# Mutational exploration of a nanobody interface on a Nocardioides carrier domain

## The target and its binding site

The target was a carrier domain-containing protein from Nocardioides, possibly one domain of a longer chain. Carrier domains are small helical proteins that hold intermediates on a flexible prosthetic group while enzymes act on them.

Target sequence: MTHEDMTLSEQLLRECAAIPVDTDDGELTAIAIAIHLEESLGCVVPADRLDRDHLVPSVALERTVRELRGES

The site combined an apolar surface with an acidic rim. Helical residues L28, I31, A32, A34 and I35 supplied most of the apolar surface, and E15, E27, E38 and E39 supplied negative charge. Nearby loops added D24, V44, V45, A47, L50 and D51.

The binder was a nanobody, a single antibody domain that contacts its target through three loops (CDR1 to CDR3) and, here, part of its framework. Residues were numbered sequentially along each chain.

Starting design: QVQLVESGGGLVQAGGSLRLACIASGRISDVDAVAWFRQAPGKEREFVAAIMIRPGITYYGESVKGRFTISRDNAKNTVYLQMNRLKPEDTAVYFCAALRIRPSDSGGLLVEEFWGQGTQVTVSS

Computed backbone of the complex, before any changes:
């Protein structure tokens, strides 16, 4: 475990939580989160990770972010 | 600033195909993603497909994977939804939506949503 990875994940989680989502539609939220992750990390979110199950619950989002950082 | 118009809906028999178009009045390159949603009477709106505009990566709802394809044509400022092997349960009003995400002055994000008015797709058995 690296403290910088935890800190970056906390920053991304805070930024994603600040995304103003007007709907109960978790897929729209997931799309907005994916856009922000791609801009922040300079990567492409794989198609099998772009859904609400991987991006909307905070535990799943943190796991996805760590995978993107480790695999990039 | 971005206005979206859907077209291509109609009546089709089960097993048939339709191609929907989402036509933007502004530049489609100014948005970050375009998505299709659908809503059947008495049901909640359901995600169908999305395309991330710049990388061109596509995503699909579970109920349409393998049957529907989303694509874009930058020259026509249009995003398409090709719907194959249609089923009666695909009957719905289909909406396109565009998302544009910008940094806010307060350090968070500003999400702009643009919605079309919808086009009816009816699949008869």
């Amino acid at each position: 475990m690296t403290h910088e990875d935890m800190t970056l994940s906390e920053q991304l989680l805070r930024e994603c939580a600040a995304i103003p989502v007007d709907t109960d539609d978790g897929e729209l939220t997931a799309i907005a989160i994916a856009i922000h992750l791609e801009e922040s990390l300079g990567c492409v979110v794989p198609a099998d990770r772009l859904d609400r199950d991987h991006l909307v619950p905070s535990v799943a989002l943190e796991r996805t972010v760590r995978e993107l950082r480790g695999e990039s | 600033q971005v206005q979206l118009v859907e077209s291509g809906g109609g009546l089709v028999q089960a097993g048939g195909s339709l191609r929907l178009a989402c036509i933007a009045s502004g530049r489609i390159s100014d948005v970050d993603a375009v998505a299709w949603f659908r809503q059947a009477p008495g049901k909640e709106r359901e995600f169908v497909a999305a395309i991330m505009i710049r990388p061109g990566i596509t995503y699909y709802g579970e109920s349409v994977k393998g049957r529907f394809t989303i694509s874009r044509d930058n020259a026509k400022n249009t995003v398409y939804l090709q719907m194959n092997r249609l089923k009666p349960e695909d009957t719905a009003v289909y909406f396109c939506a565009a998302l544009r995400i910008r940094p806010s002055d307060s350090g968070g994000l500003l999400v702009e949503e643009f919605w079309g008015q919808g086009t009816q797709v009816t699949v008869s058995s």

In the starting model, binder residues A50 and M52 in CDR2 and L99 and I101 in CDR3 covered the apolar helices. Binder Y59 reached the V45 to L50 loop, and framework R45 formed a salt bridge with target D25. Structures and binding effects alike were computed, and nothing here was measured experimentally. Each candidate was compared with the baseline, the best design up to that point.

## I101V

The first mutation shortened a CDR3 side chain. In the baseline, binder I101 packed against target A32 and I35. The candidate outperformed the baseline in silico and replaced it. V101 kept both contacts, so the contacts themselves did not explain the gain; they showed only that the smaller apolar side chain was sufficient to hold them.

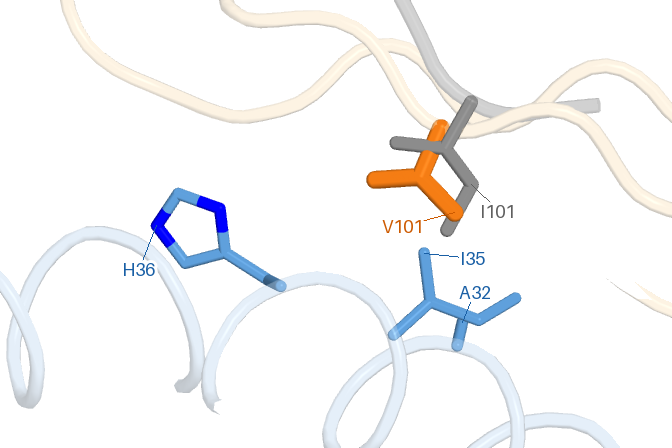
Close-up of I101V, with the old side chain in gray, the new one in orange and target residues A32, I35 and H36 in blue. Throughout, dashed lines are the polar contacts of just the one model drawn; only those that persist from model to model count as bonds in the text.

## M52L, L99V and V101D

Three apolar positions changed together. Binder M52 packed on target A34 and I35, L99 on L28 and I31, and V101 on A32 and I35. The combination was inferior by the score, and the baseline stood. L52 and V99 made only marginal contact with the helices, while D101 kept A32 but lost I35. Placing a charge against an apolar surface probably contributed, although the three effects could not be separated.

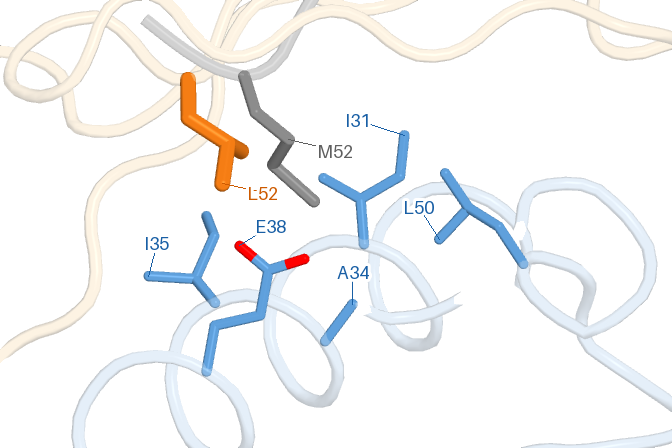
Close-up of M52L beside target residues I31, A34, I35, E38 and L50.

## I57Q

Binder I57, in CDR2, packed on target V44 with an acidic residue, E38, nearby. The mutation to glutamine was predicted to be advantageous, and the candidate became the new baseline. Q57 still packed on V44 and added a hydrogen bond to E38. Binder Y59 also gained a hydrogen bond to E38, and A33 now packed on I35. A polar side chain probably suited this mixed apolar and acidic spot better than a purely apolar one.

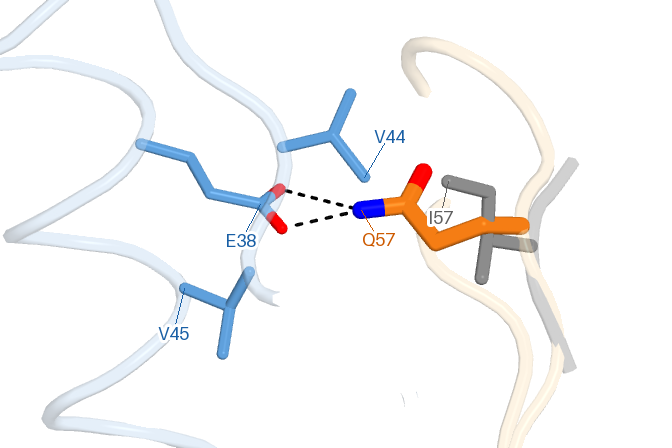
Close-up of I57Q beside target residues E38, V44 and V45.

## D32N, Y59R and L109F

This candidate altered all three CDRs or their edges. Binder D32 packed on target I35. Y59 hydrogen-bonded to E38 and to the backbone of V45 while packing on A47 and L50, and L109 packed on E15, I19 and H36. The candidate strongly underperformed in silico and was not carried forward. N32 kept its contact, but R59 held only L50 and D51, and F109 only H36. Contacts from binder F47, L99 and V101 to the helices were also lost. The broad loss of contact was a likely cause, with no single mutation identifiable as responsible.

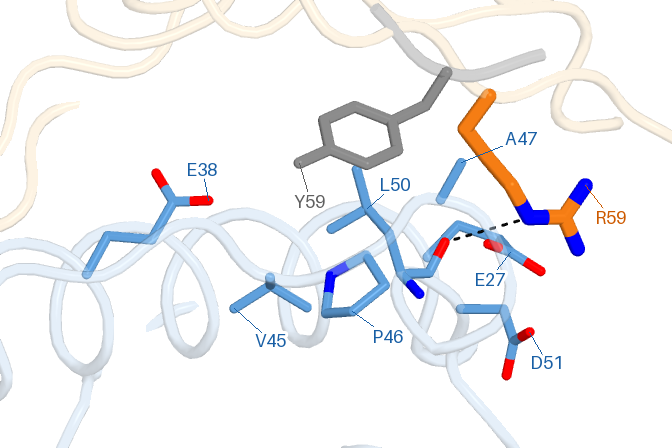
Close-up of Y59R beside target residues E27, E38, V45, P46, A47, L50 and D51.

## L109Y

Here L109 was changed alone, from a baseline in which it packed on target E15, I19 and H36. The mutation was predicted to be tolerated, with essentially no change, and the baseline was retained. Y109 kept all three contacts and added A18. The larger aromatic side chain was evidently accommodated in the model, but its extra contact brought no predicted benefit.

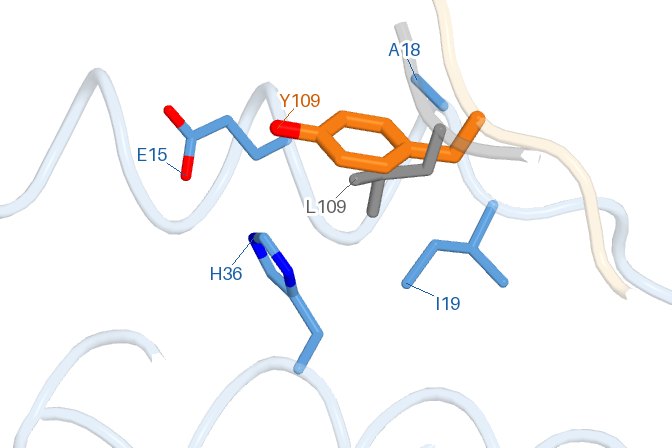
Close-up of L109Y beside target residues E15, A18, I19 and H36.

## A33G, Y59F, V111I and E113K

Four binder residues changed at once. A33 packed on target I35, V111 on A32 and E113 on L28, while Y59 made its hydrogen bonds to E38 and the V45 backbone. The set was predicted to be damaging, so the baseline remained. K113 formed a salt bridge with D25 and I111 added I19, but G33 scarcely touched I35 and F59 lost both hydrogen bonds. Phenylalanine lacks the hydroxyl group of tyrosine, which probably accounted for that last loss, though not necessarily for the whole result.

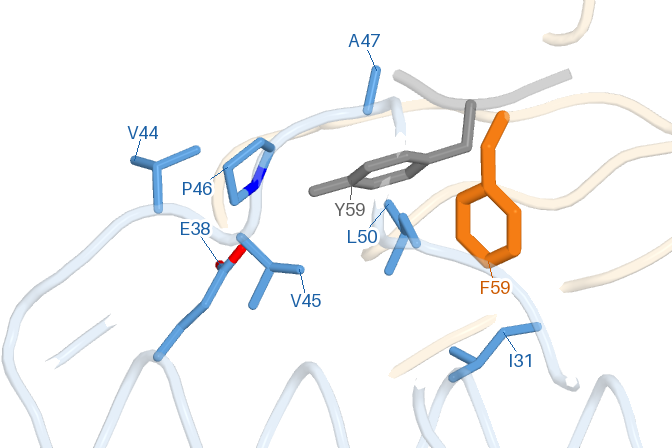
Close-up of Y59F beside target residues I31, E38, V44, V45, P46, A47 and L50.

## V111M

Position 111 was next varied alone. The baseline V111 packed on target A32. Methionine was inferior by the score and was set aside. M111 retained A32 and gained I19, so the listed contacts did not explain the decline. The longer side chain may have fitted poorly beside its neighbors in this baseline, but the model did not show this directly.

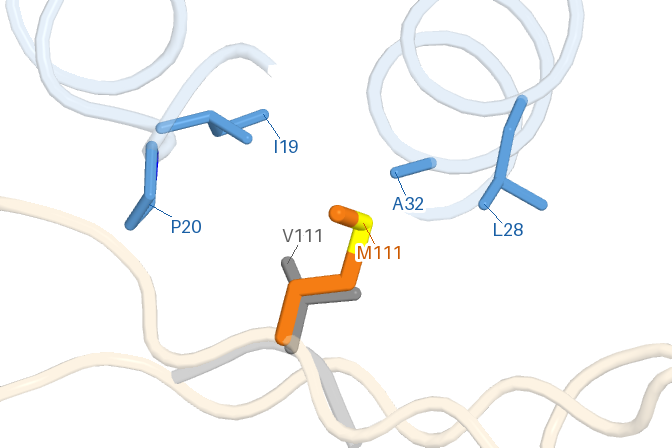
Close-up of V111M beside target residues I19, P20, L28 and A32.

## Y59W, L99E and L109M

Three established contact residues were replaced. Binder Y59 had its two hydrogen bonds and its packing on A47 and L50, L99 packed on target L28, I31 and I35, and L109 packed on E15, I19 and H36. The candidate was far inferior by the score, leaving the baseline in place. W59 packed on I31 and L50 without the hydrogen bonds. E99 kept L28 and hydrogen-bonded to the A32 backbone, but lost I31 and I35. M109 exchanged E15 for C16. Setting a charged glutamate against an apolar surface was a plausible contributor among three inseparable changes.

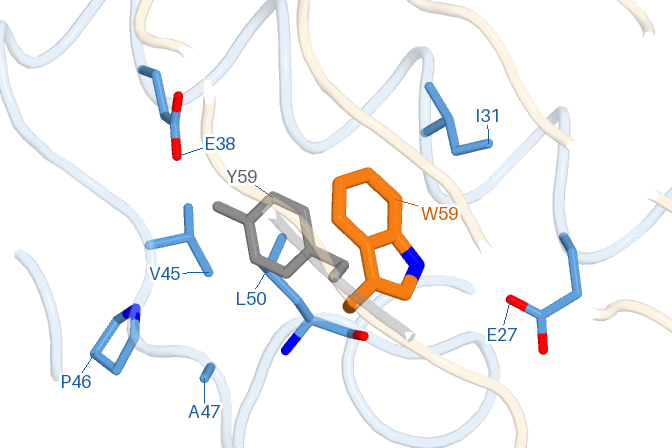
Close-up of Y59W beside target residues E27, I31, E38, V45, P46, A47 and L50.

## D32G, M52L, P55S and P103L

These mutations spanned all three CDRs. Binder D32 packed on target I35 and M52 on A34 and I35, whereas P55 only grazed E38 and P103 had no lasting contact. Together they outperformed the baseline in silico and were all carried forward. S55 hydrogen-bonded to E38 and packed on V44, L103 packed on E15 and H36, and L52 packed on L50. G32 largely gave up I35, and Y59 lost its hydrogen bonds to E38 and V45. New contacts at two formerly idle positions probably helped, but the individual contributions were unresolved.

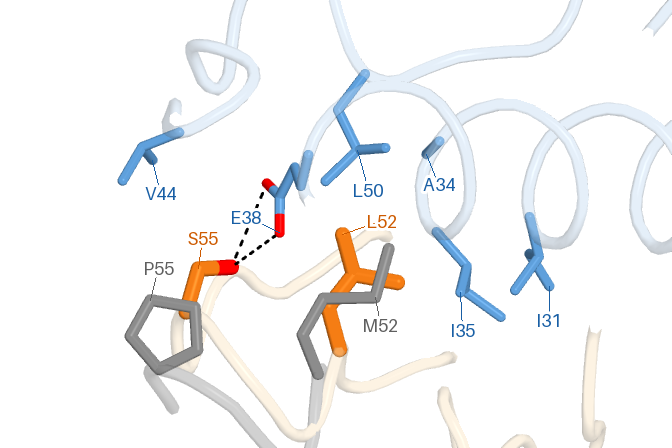
Close-up of M52L and P55S beside target residues I31, A34, I35, E38, V44 and L50.

## L52Y, R54S and L99W

From the new baseline, binder L52 packed on target L50, R54 on E38, and L99 on L28 and I31. This candidate underperformed by a wide margin and was dropped. The modelling did not settle on a trustworthy binding arrangement, leaving no contacts to interpret. Two bulky aromatic residues may have been too large for the space available, but this remained conjecture.

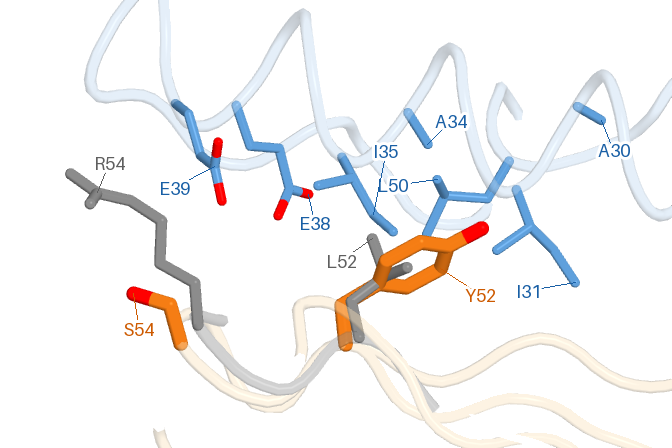
Close-up of L52Y and R54S beside target residues A30, I31, A34, I35, E38, E39 and L50.

## S55Q

Binder S55 hydrogen-bonded to target E38 and packed on V44. Lengthening it to glutamine was predicted to be damaging, and the baseline was kept. Q55 packed on both residues but no longer hydrogen-bonded to E38. Binder R54 meanwhile formed a salt bridge with E39, which did not rescue the candidate. The lost hydrogen bond was the likeliest reason, since both side chains are polar and they differ mainly in size.

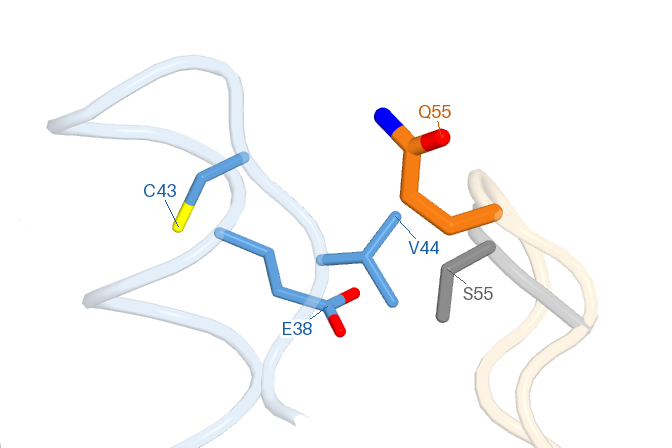
Close-up of S55Q beside target residues E38, C43 and V44.

## L103R

Binder L103 packed on target E15 and H36. Its replacement by arginine was predicted to be tolerated, scoring about level with the baseline, which stayed in place. R103 formed a salt bridge with E15 but lost H36, and the backbone hydrogen bond between binder L109 and E15 disappeared. The opposite charges probably offset what was lost elsewhere.

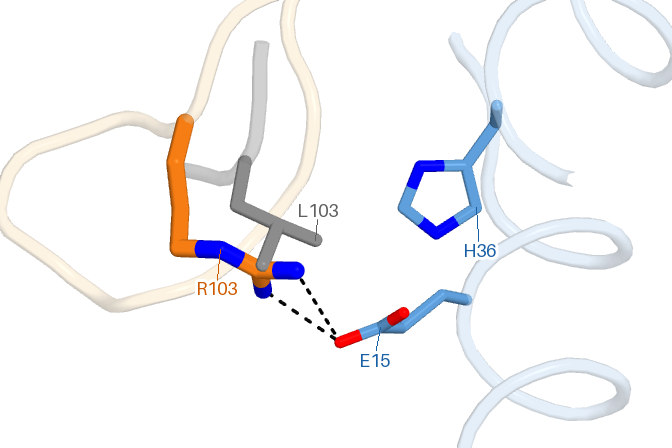
Close-up of L103R beside target residues E15 and H36.

## G108W

Binder G108 lay close to target E15 and A18 without substantial contact. Tryptophan at this position was neutral by the score, and the baseline did not change. W108 found no lasting partner on the target, and a few neighboring contacts weakened, including those of binder R54 with E38 and L103 with H36. The large side chain probably remained outside the interface, adding little.

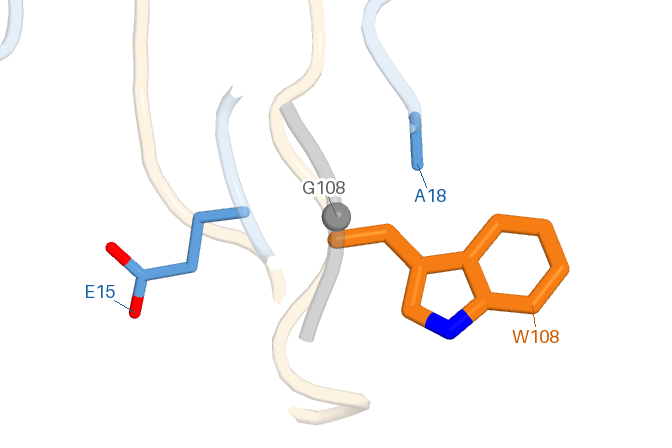
Close-up of G108W beside target residues E15 and A18.

## R54A, L109A and V111M

In the baseline, binder R54 packed on target E38 and V111 on A32. L109 packed on E15, C16, I19 and H36, and its backbone hydrogen-bonded to that of E15. The combined mutations were superior by the score and defined a new baseline. A54 touched nothing, yet A109 preserved the backbone hydrogen bond and every packing contact except C16. M111 packed on L28 as well as A32. The smaller A109 may have made room for the longer M111, which would fit the poorer result for V111M alone in an earlier baseline. That pairing was not tested separately from R54A.

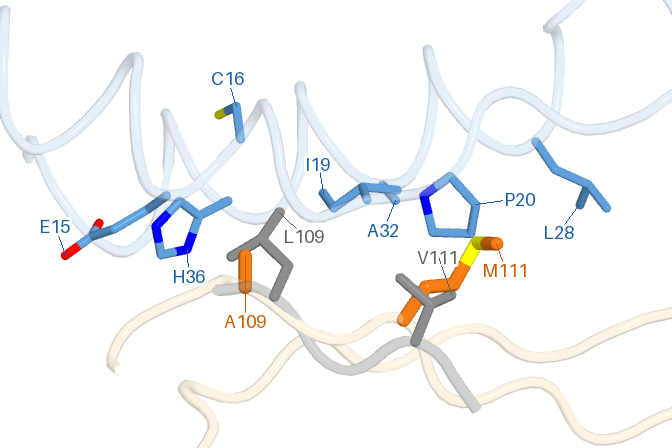
Close-up of L109A and V111M beside target residues E15, C16, I19, P20, L28, A32 and H36.

## G32I

Binder G32 sat near target I35 and E39 without firm contact. Isoleucine was predicted to be severely damaging, and the mutation was rejected. No reliable arrangement emerged from the model, so the cause could not be read from contacts. Added bulk was one possibility, although aspartate had been accommodated here in the starting design.

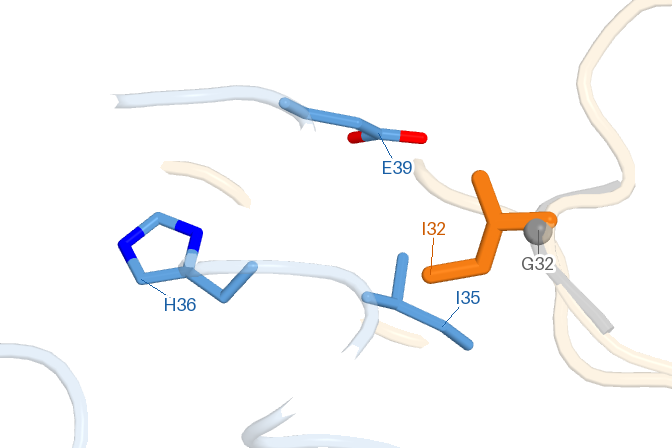
Close-up of G32I, with the variant laid onto the earlier design's pose, beside target residues I35, H36 and E39.

## L52A, T58Q and G108A

Binder L52 packed on target A34 and L50, while T58 and G108 made only slight contact with L50 and with E15 and A18, respectively. The candidate fell far below the baseline in silico and was discarded. A52 kept only a faint contact with E38. Q58 and A108 remained peripheral, and hydrogen bonds from binder Q57 and Y59 were lost. Alanine was probably too small to replace leucine's apolar contact, though the mutations were not tested apart.

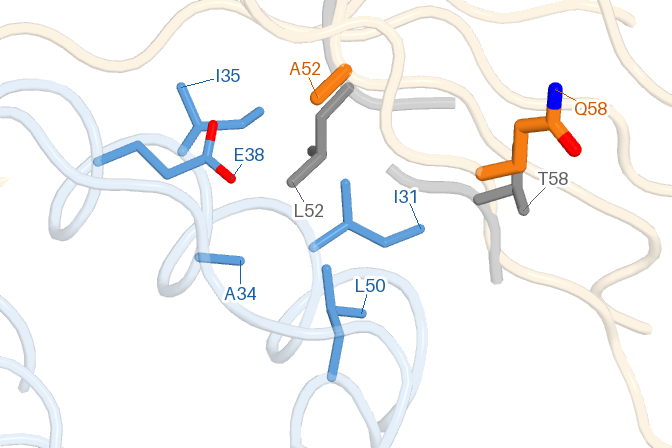
Close-up of L52A and T58Q beside target residues I31, A34, I35, E38 and L50.

## L52R

The same leucine, packed on target A34 and L50, was then changed alone to arginine. The candidate was inferior by the score, and the baseline held. R52 formed a salt bridge with E38 and packed on I35, but A34 and L50 were lost, as were the hydrogen bonds from binder S55 to E38 and from Y59 to E27. The new charge pairing apparently did not repay those losses.

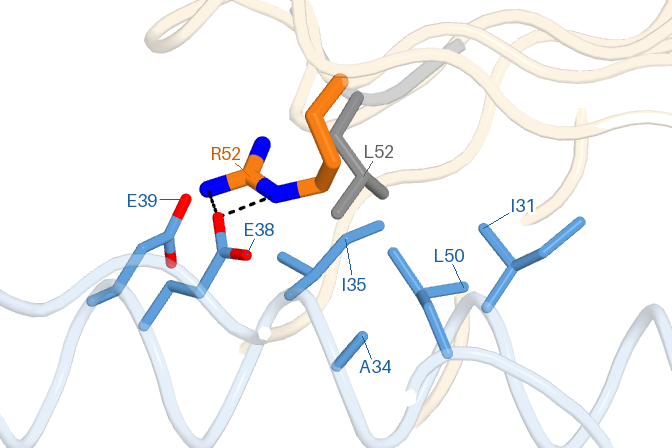
Close-up of L52R beside target residues I31, A34, I35, E38, E39 and L50.

## G32H, A33D, A35I and S55H

This set changed three CDR1 residues and one in CDR2. Binder A33 packed on target I35, S55 contacted E38 and V44, and G32 and A35 made only light contact. The result was heavily damaging by prediction, and the baseline was unaffected. The model again gave no dependable arrangement. A charged D33 facing apolar I35 was a plausible problem, but the four changes could not be disentangled.

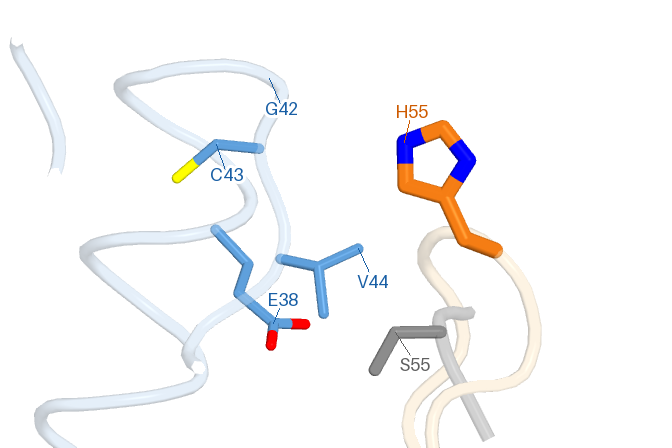
Close-up of S55H beside target residues E38, G42, C43 and V44.

## S55N

Finally, binder S55, with its hydrogen bond to target E38 and packing on V44, was replaced by asparagine. The candidate underperformed in silico and was not adopted. N55 kept the hydrogen bond but lost V44. Binder L52 also lost A34, and Y59 its hydrogen bond to the R52 backbone. Asparagine's larger polar side chain probably suited the apolar V44 less well.

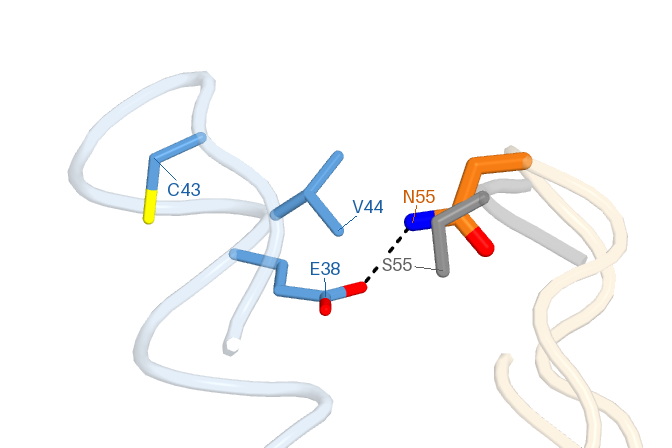
Close-up of S55N beside target residues E38, C43 and V44.

## The best design

The best design was the candidate that introduced R54A, L109A and V111M. It also carried I101V, I57Q, D32G, M52L, P55S and P103L, and was far superior to the starting design by the score.

Final design: QVQLVESGGGLVQAGGSLRLACIASGRISDVGAVAWFRQAPGKEREFVAAILIASGQTYYGESVKGRFTISRDNAKNTVYLQMNRLKPEDTAVYFCAALRVRLSDSGGALMEEFWGQGTQVTVSS

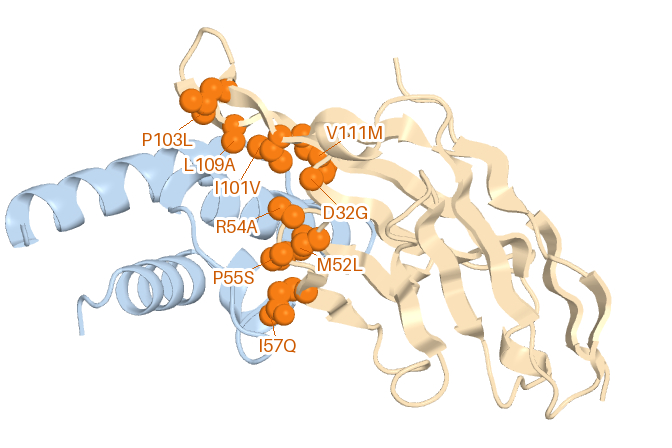
The whole final complex, with the target in pale blue, the binder in pale orange and the side chains that differ from the start shown as orange spheres.

## What this target wants from a binder

The predictions favored apolar binder side chains of fitted size over the target's helices. At position 101, valine improved on isoleucine when tested alone. Leucine at 99 packed on L28 and I31, and its replacements by valine, glutamate and tryptophan all occurred in losing combinations. At position 52, leucine arrived within a successful group. Arginine was inferior alone, while alanine and tyrosine failed only in company. Alanine at 33 packed on I35, and glycine and aspartate there appeared only in losing sets.

Around E38 and V44, the predictions favored small or flexible polar side chains that could serve both residues. Glutamine at 57 gave an isolated gain. Serine at 55 combined a hydrogen bond with apolar packing, and glutamine and asparagine, each tested alone, lost one of the two. Tyrosine at 59 joined packing to hydrogen bonding; arginine, phenylalanine and tryptophan all accompanied losses, without proof that they caused them.

The acidic rim favored positive charge in the right place. Framework R45 paired with D24 or D25 and was never varied. Arginine at 103 merely matched leucine, and arginine at 52 cost more than its salt bridge returned. Framework F37, F47 and W115 supplied further apolar contact, also untested by mutation.

Some positions depended on context. Methionine at 111 was unfavorable alone but belonged to a later successful group with alanine at 109, where tyrosine had earlier been neutral. Position 108 tolerated tryptophan without benefit. Glycine at 32 came in with a successful group, whereas isoleucine there was severely unfavorable. Overall, the predictions advised against charge on the apolar helices, against bulk in CDR1, and against gaining one contact at the expense of several others.